# Substitutions in a minibinder against CcdA

The target is cytochrome C biogenesis protein CcdA.

Target sequence: MDKPGYVVILVTASGQAEAERIRKALLEQRRAACVNIVPGVNSAYWWQGNLESGEETLLMIKTRTSQIDEIVSLVKQVDSYTVPEIIALPIIGGNPDYLAWVDREVI

Starting binder: GVDLSRFSEPVQAAFRELEALAREVERDAGLRIEADAVKTKQSGRAKFRFFVYAADGRFLLVASAEVDDDGRDVPLPQLYSLDEVREILEALR

All structures and binding effects here are computed predictions, not experimental measurements.

## The binder's loops and periphery

Q: Would you expect Gln78Gly to help this binder engage the target?

A: Yes, it should help. In a binder loop, Gln78 rests against target Ser73 and Lys76. Glycine gives up that packing but keeps the backbone hydrogen bond to target Gln77, while binder Pro77 gains one to target Lys76. A more flexible loop may settle closer. This mutant becomes the current lead.

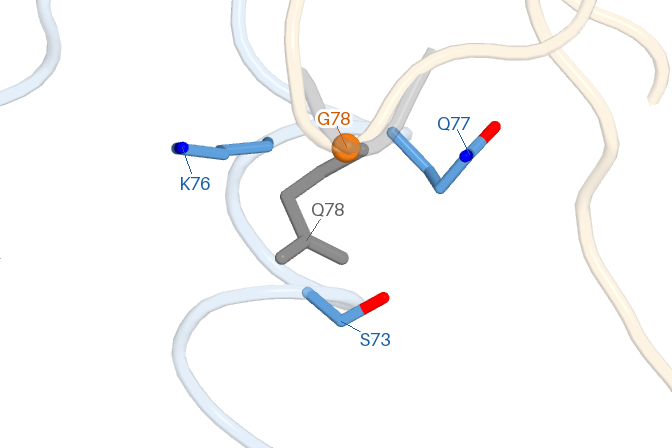
Gln78Gly beside target Ser73, Lys76 and Gln77, with the old side chain gray, the new orange and target residues blue. These views use one predicted model apiece and draw its polar contacts as dashes; the description keeps to bonds found in a majority of the models.

Q: Does binding survive Arg58Met and Leu60Pro intact?

A: No, predicted binding weakens sharply, and no reliable complex emerges. Binder loop residue Arg58 only grazes the target, but Leu60, in strand 3, makes a backbone hydrogen bond to target Gln29. Proline may distort that strand, though neither substitution is tested alone.

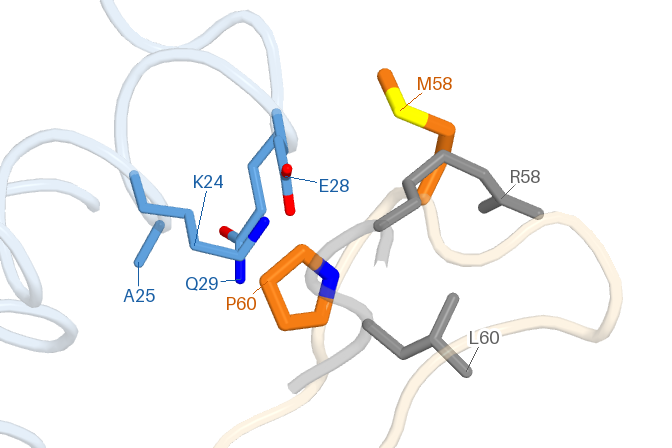
Leu60Pro and Arg58Met near target Lys24, Ala25, Glu28 and Gln29.

Q: Do Phe59Leu and Pro77Asp push affinity up or down?

A: Down, in the prediction. Binder loop residue Phe59 lies across target Lys24, Ala25, Glu28 and Gln29. Leucine reaches only Ala25 and Glu28, and binder Tyr53 and Gly57 lose hold of target Lys24. Asp77 keeps proline's backbone bond, so reduced coverage of the target helix seems the likelier cause.

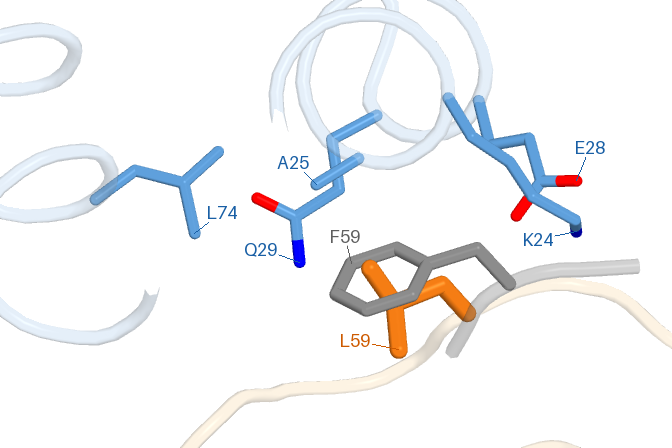
Phe59Leu with target Lys24, Ala25, Glu28 and Gln29.

Q: Does Glu84Gln help or hurt?

A: Neither, as modelled. The position lies in the binder's second helix, where neither residue makes lasting contact with the target. The current lead stays.

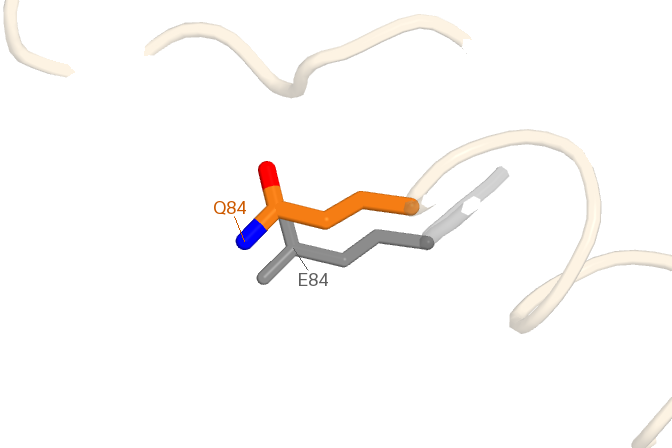
Glu84Gln, with no target residue close enough to draw.

## The binder's strands and adjoining loops

Q: Would you expect Glu34Leu, Thr40Ser, Lys41Asn and Lys47Glu to aid engagement?

A: No, they should hinder it greatly, and the mutant's placement is uncertain. In the current lead, Glu34 and Lys47 form salt bridges with target Arg21 and Asp79, respectively, while Thr40 and Lys41 hydrogen-bond to target Thr82 and Ser80. Removing one charge and reversing another plausibly breaks both bridges, but individual effects are unresolved.

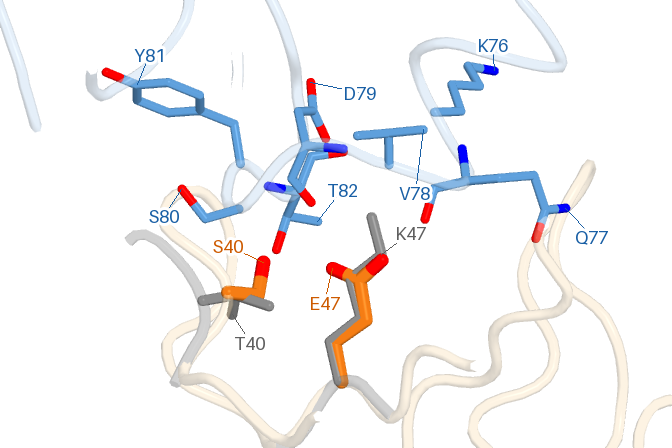
Lys47Glu and Thr40Ser, laid onto the earlier pose, near target Asp79 and Thr82.

Q: Does binding survive Lys41Arg, Phe59Leu, Gly78Ala and Leu79Gln?

A: No, it is predicted to weaken severely, leaving no dependable docking. These loop substitutions disturb several patches: binder Lys41 meets target Ser80 and Tyr81, binder Phe59 covers the helix around target Ala25, and binder Gly78 and Leu79 meet target Gln77. The blame cannot be divided.

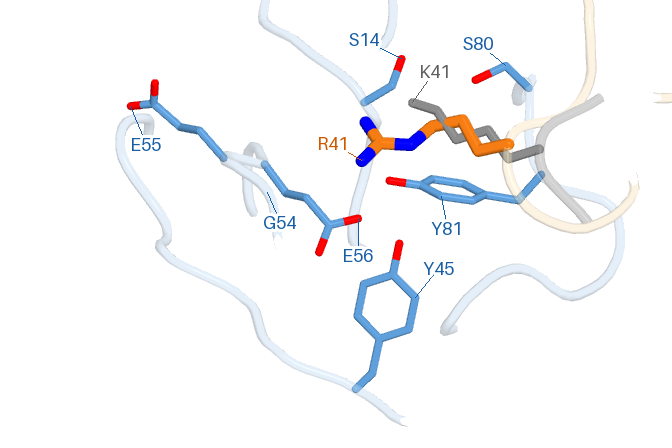
Lys41Arg near target Ser14, Ser80 and Tyr81.

Q: Which way does Phe59Ile move affinity?

A: Down, by computation. Isoleucine still touches target Lys24 and Ala25 but no longer packs against Glu28 and Gln29, and binder Arg49 loses its salt bridge to target Glu18. Like leucine, it seems too compact to replace a broad aromatic ring.

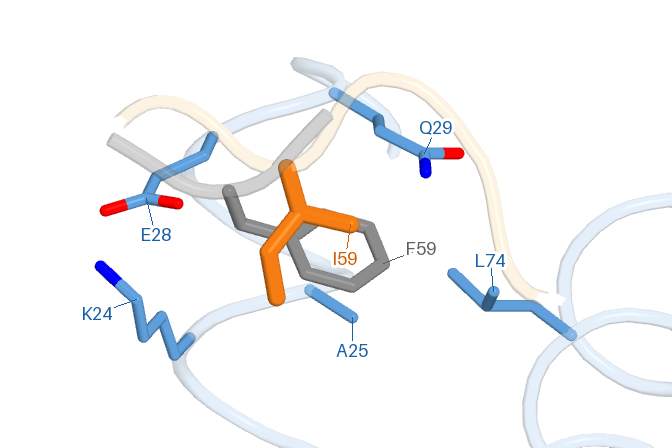
Phe59Ile with target Lys24, Ala25, Glu28 and Gln29.

Q: Do Gln42Leu and Ser64Tyr help or hurt?

A: They hurt badly in the model, which cannot place the mutant confidently. Binder Gln42 nestles against target Trp47 and Tyr81 and hydrogen-bonds to the backbone of target Thr82 and Val83, which leucine's side chain cannot do. Binder Ser64 bonds to target Gln77, where tyrosine may be too bulky. Either could be responsible.

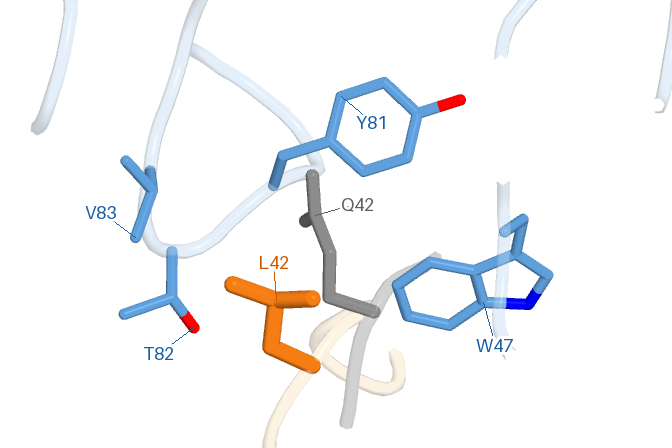
Gln42Leu among target Trp47, Tyr81, Thr82 and Val83.

Q: Would you expect Thr40Leu, Lys47His, Arg49Lys and Pro77Asp to help?

A: No, they should hinder engagement. On the binder, Leu40 trades a hydrogen bond to target Thr82 for packing, His47 loses the salt bridge to target Asp79, and Asp77 scarcely reaches target Lys76. Lys49 preserves the bridge to target Glu18, so the polar losses elsewhere may matter more.

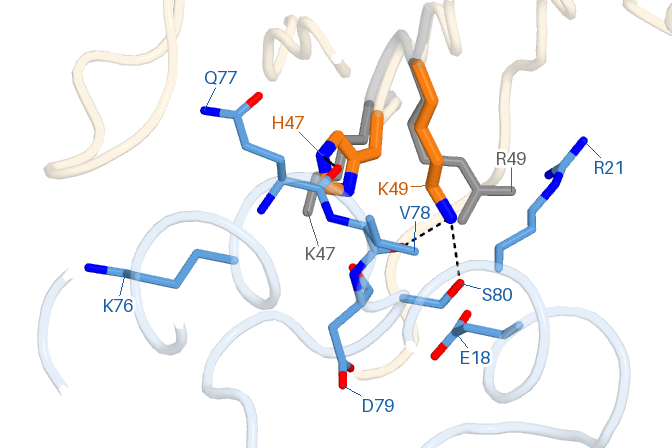
Arg49Lys and Lys47His near target Glu18, Val78 and Asp79.

Q: Does binding come through Lys41Ala and Leu79Asp intact?

A: No, it is expected to weaken. Binder Ala41 retains lysine's backbone bond to target Ser80 and its packing against Tyr81. Binder Asp79, however, largely loses leucine's contact with target Lys76 and Gln77. This suggests that even polar target residues offer carbon surfaces that suit a hydrophobic partner.

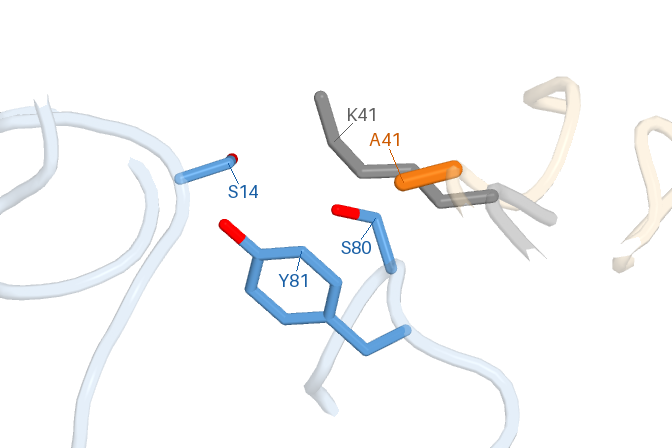
Lys41Ala beside target Ser14, Ser80 and Tyr81.

Q: Does Phe51Glu push affinity up or down?

A: Predicted affinity goes down. Phe51, in binder strand 2, leans on target Arg21 and Val78, and glutamate keeps only Arg21. An acid near arginine looks attractive, yet binder Glu34, Asp36 and Arg49 all lose their salt bridges. The ring may organize this charged cluster.

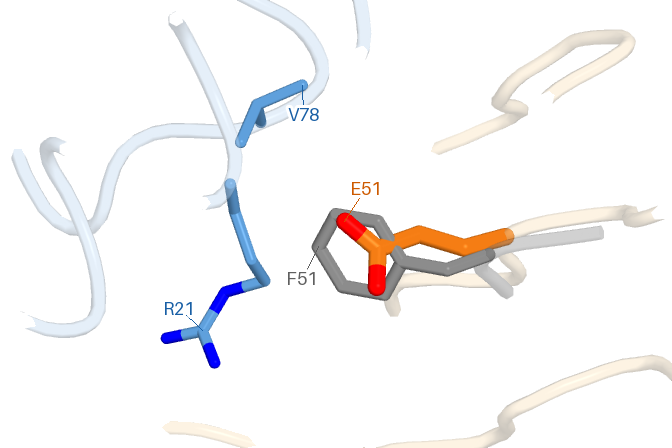
Phe51Glu with target Arg21 and Val78.

## Around target Trp47, Gln77 and Thr82

Q: Do Glu34Asp and Ser43Asp help or hurt?

A: They help, according to the prediction. In binder strand 1, the shorter Asp34 still pairs with target Arg21. In the following loop, Asp43 exchanges serine's hydrogen bond to target Thr82 for contact with Trp47. Binder Arg49 also gains packing against target Val78, although binder Thr40 and Phe59 each shed a contact. Both substitutions enter the current lead.

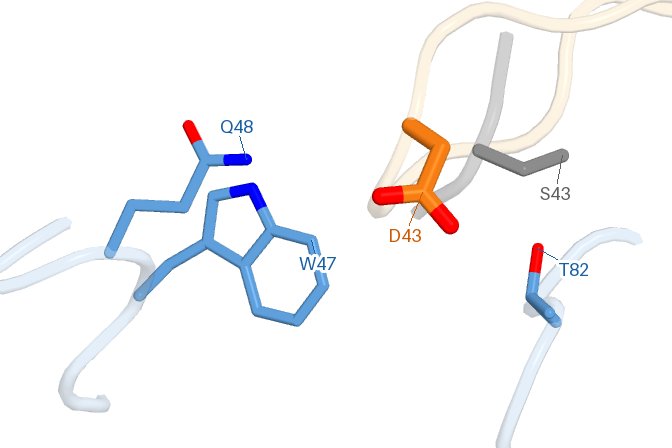
Ser43Asp near target Trp47, Gln48 and Thr82.

Q: Would you expect Arg45Tyr and Ala63Phe to improve engagement?

A: No, modelled engagement seems unaffected. Both binder strand positions are marginal: Tyr45 loses arginine's faint contact with target Thr82, and Phe63, like alanine, only brushes target Gln77. The rings apparently find little to cover, and the current lead is unchanged.

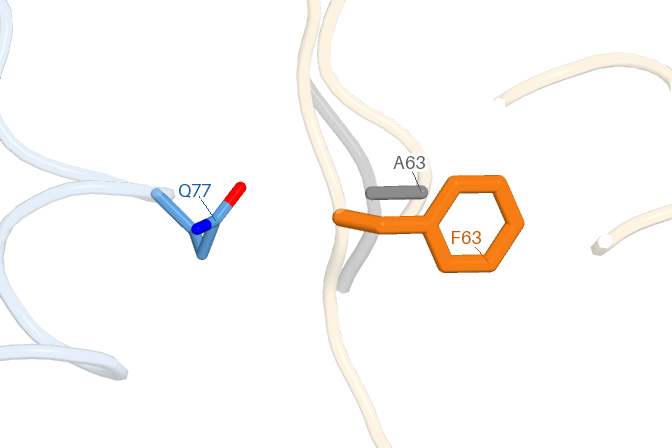
Ala63Phe beside target Gln77.

Q: Does binding survive Val38Ser, Gln42Met, Tyr53Trp and Pro77Tyr?

A: No, computed binding falls steeply, with no trustworthy arrangement. Binder Val38 and Pro77 hardly touch the target in the current lead. More suspect, though unproven, are methionine's inability to copy Gln42's hydrogen bonds to target Thr82 and Val83, and tryptophan's extra bulk against target Lys24.

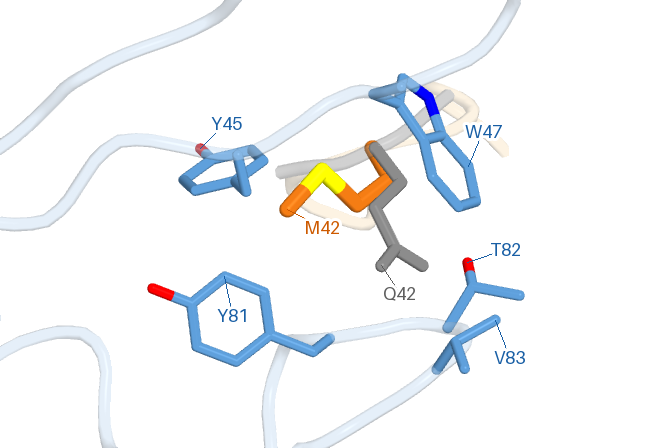
Gln42Met among target Trp47, Tyr81, Thr82 and Val83.

Q: Which way do Lys41Asn, Asp43Ile, Arg49Leu and Pro77Tyr move affinity?

A: Far down, in the model. Binder Asn41 loses the backbone bond to target Ser80, and Ile43 leaves target Trp47. Leu49 still touches target Val78 but cannot pair with Glu18. New hydrogen bonds from binder Asn41 and Tyr77 apparently do not compensate.

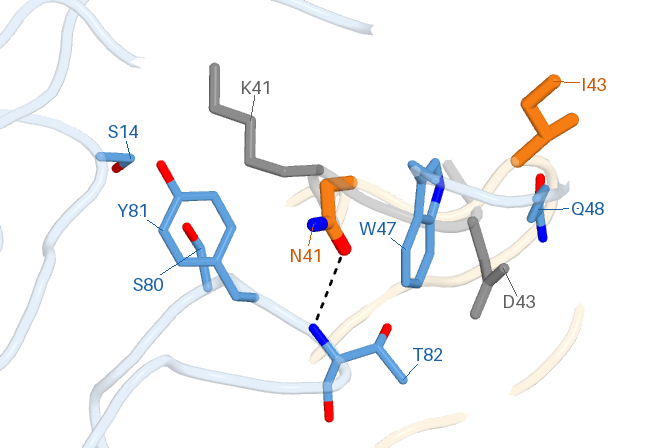
Lys41Asn and Asp43Ile near target Trp47, Ser80, Tyr81 and Thr82.

Q: Does Asp43Ser help or hurt?

A: It is predicted to hurt. Serine recovers its hydrogen bond to target Thr82 but loses Trp47, and binder Val62 slips off target Val78. Because binder Asp34 remains, this reversal isolates position 43 and suggests that aspartate there contributes to the earlier gain.

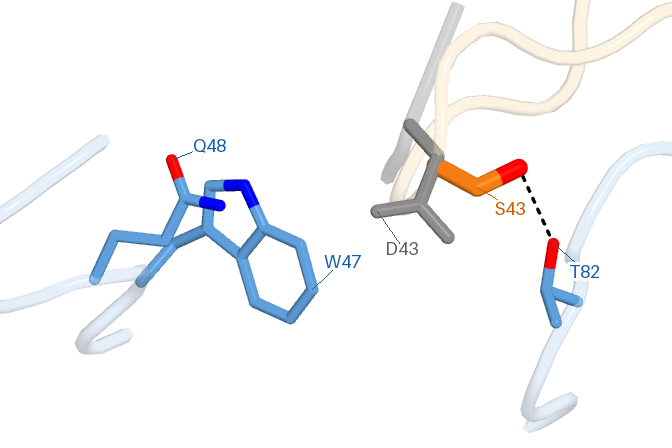
Asp43Ser near target Trp47, Gln48 and Thr82.

## The target's helices and the binder's sheet

Q: Would you expect Tyr53Gln to help the binder engage?

A: No, it should hinder engagement severely, and no convincing complex forms. Tyr53, in binder strand 2, lies against target Lys24. An aromatic face suits lysine's long carbon chain, and flexible glutamine probably cannot provide the same support.

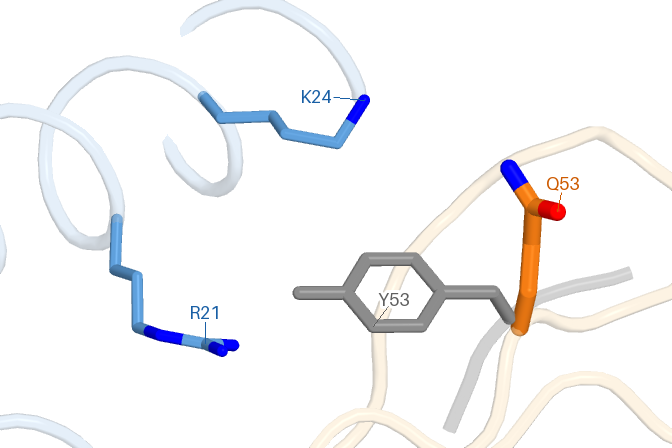
Tyr53Gln with target Arg21 and Lys24.

Q: Does binding survive Phe59Arg and Val62Asn intact?

A: No, predicted binding weakens drastically and the pose is uncertain. In the current lead, Phe59 covers a patch including target Ala25 and Leu74, while Val62 meets target Gln77 and Val78. Charged and polar replacements probably suit these partly nonpolar surfaces poorly.

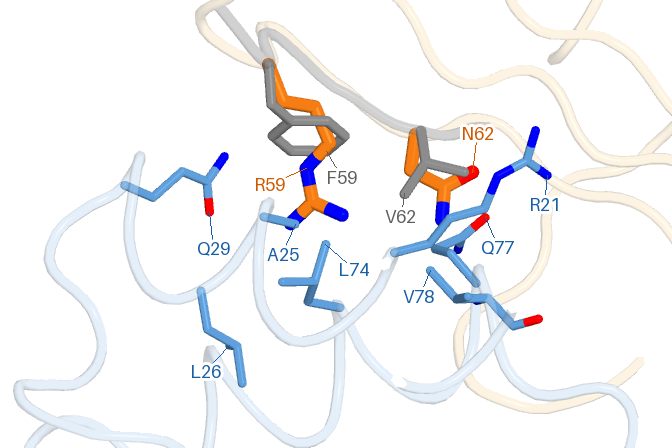
Phe59Arg and Val62Asn, laid onto the earlier pose, near target Ala25, Leu74, Gln77 and Val78.

Q: Do Arg6Gln, Arg45Tyr, Ala63Phe and Ala65Ser push affinity up or down?

A: Up, as predicted, though the contacts do little to explain why. None of the new residues holds the target firmly, and the only gain is binder Asp43 packing against target Thr82. Arg45Tyr and Ala63Phe are about neutral as a pair, which points to loop residue Gln6, strand residue Ser65 or the combination, perhaps acting through the binder's fold. All four are kept.

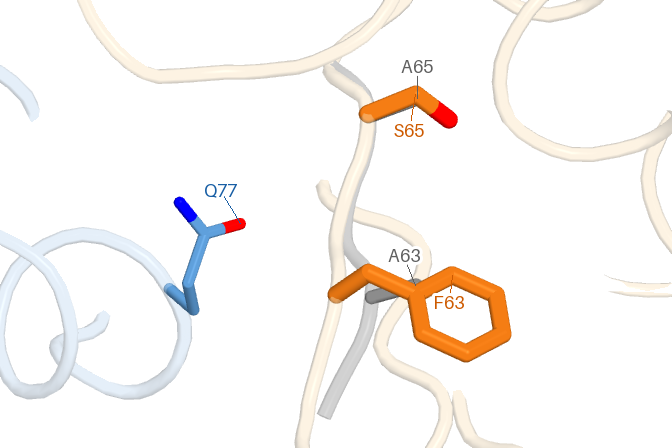
Ala63Phe and Ala65Ser beside target Gln77.

## The whole interface

This last mutant is the best design, with far better predicted binding than the start. It carries Arg6Gln, Glu34Asp, Ser43Asp, Arg45Tyr, Ala63Phe, Ala65Ser and Gln78Gly.

Final binder: GVDLSQFSEPVQAAFRELEALAREVERDAGLRIDADAVKTKQDGYAKFRFFVYAADGRFLLVFSSEVDDDGRDVPLPGLYSLDEVREILEALR

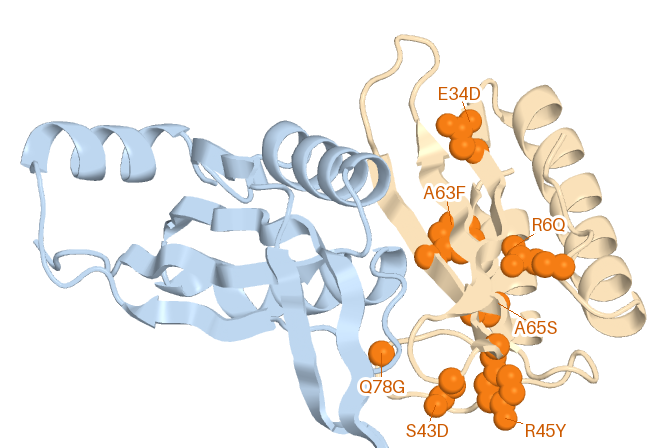
The final complex, with the target pale blue, the binder pale orange and side chains that differ from the start as orange spheres.

Against the target's helices, the predictions favor aromatic binder residues: Phe51 on target Arg21 and Val78, Tyr53 on target Lys24, and Phe59 across target Ala25, Glu28 and Gln29. Around target Gln77, they favor the binder's hydrophobic Val62 and Leu79, small Ser64 and flexible Gly78.

The favored polar pattern has binder acids at 34 and 36 facing target Arg21, a positive residue at 49 facing target Glu18, and lysine at 47 near target Asp79. The binder's Lys41 backbone, Gln42 amide and Asp43 hold the target loop from Ser80 to Val83. Many of these preferences rest on contacts or combined substitutions and remain tentative.

The predictions discourage replacing the interface rings with smaller or polar groups, putting charges on hydrophobic contacts, removing salt-bridge partners or the amide at binder position 42, and placing proline in the binder's third strand.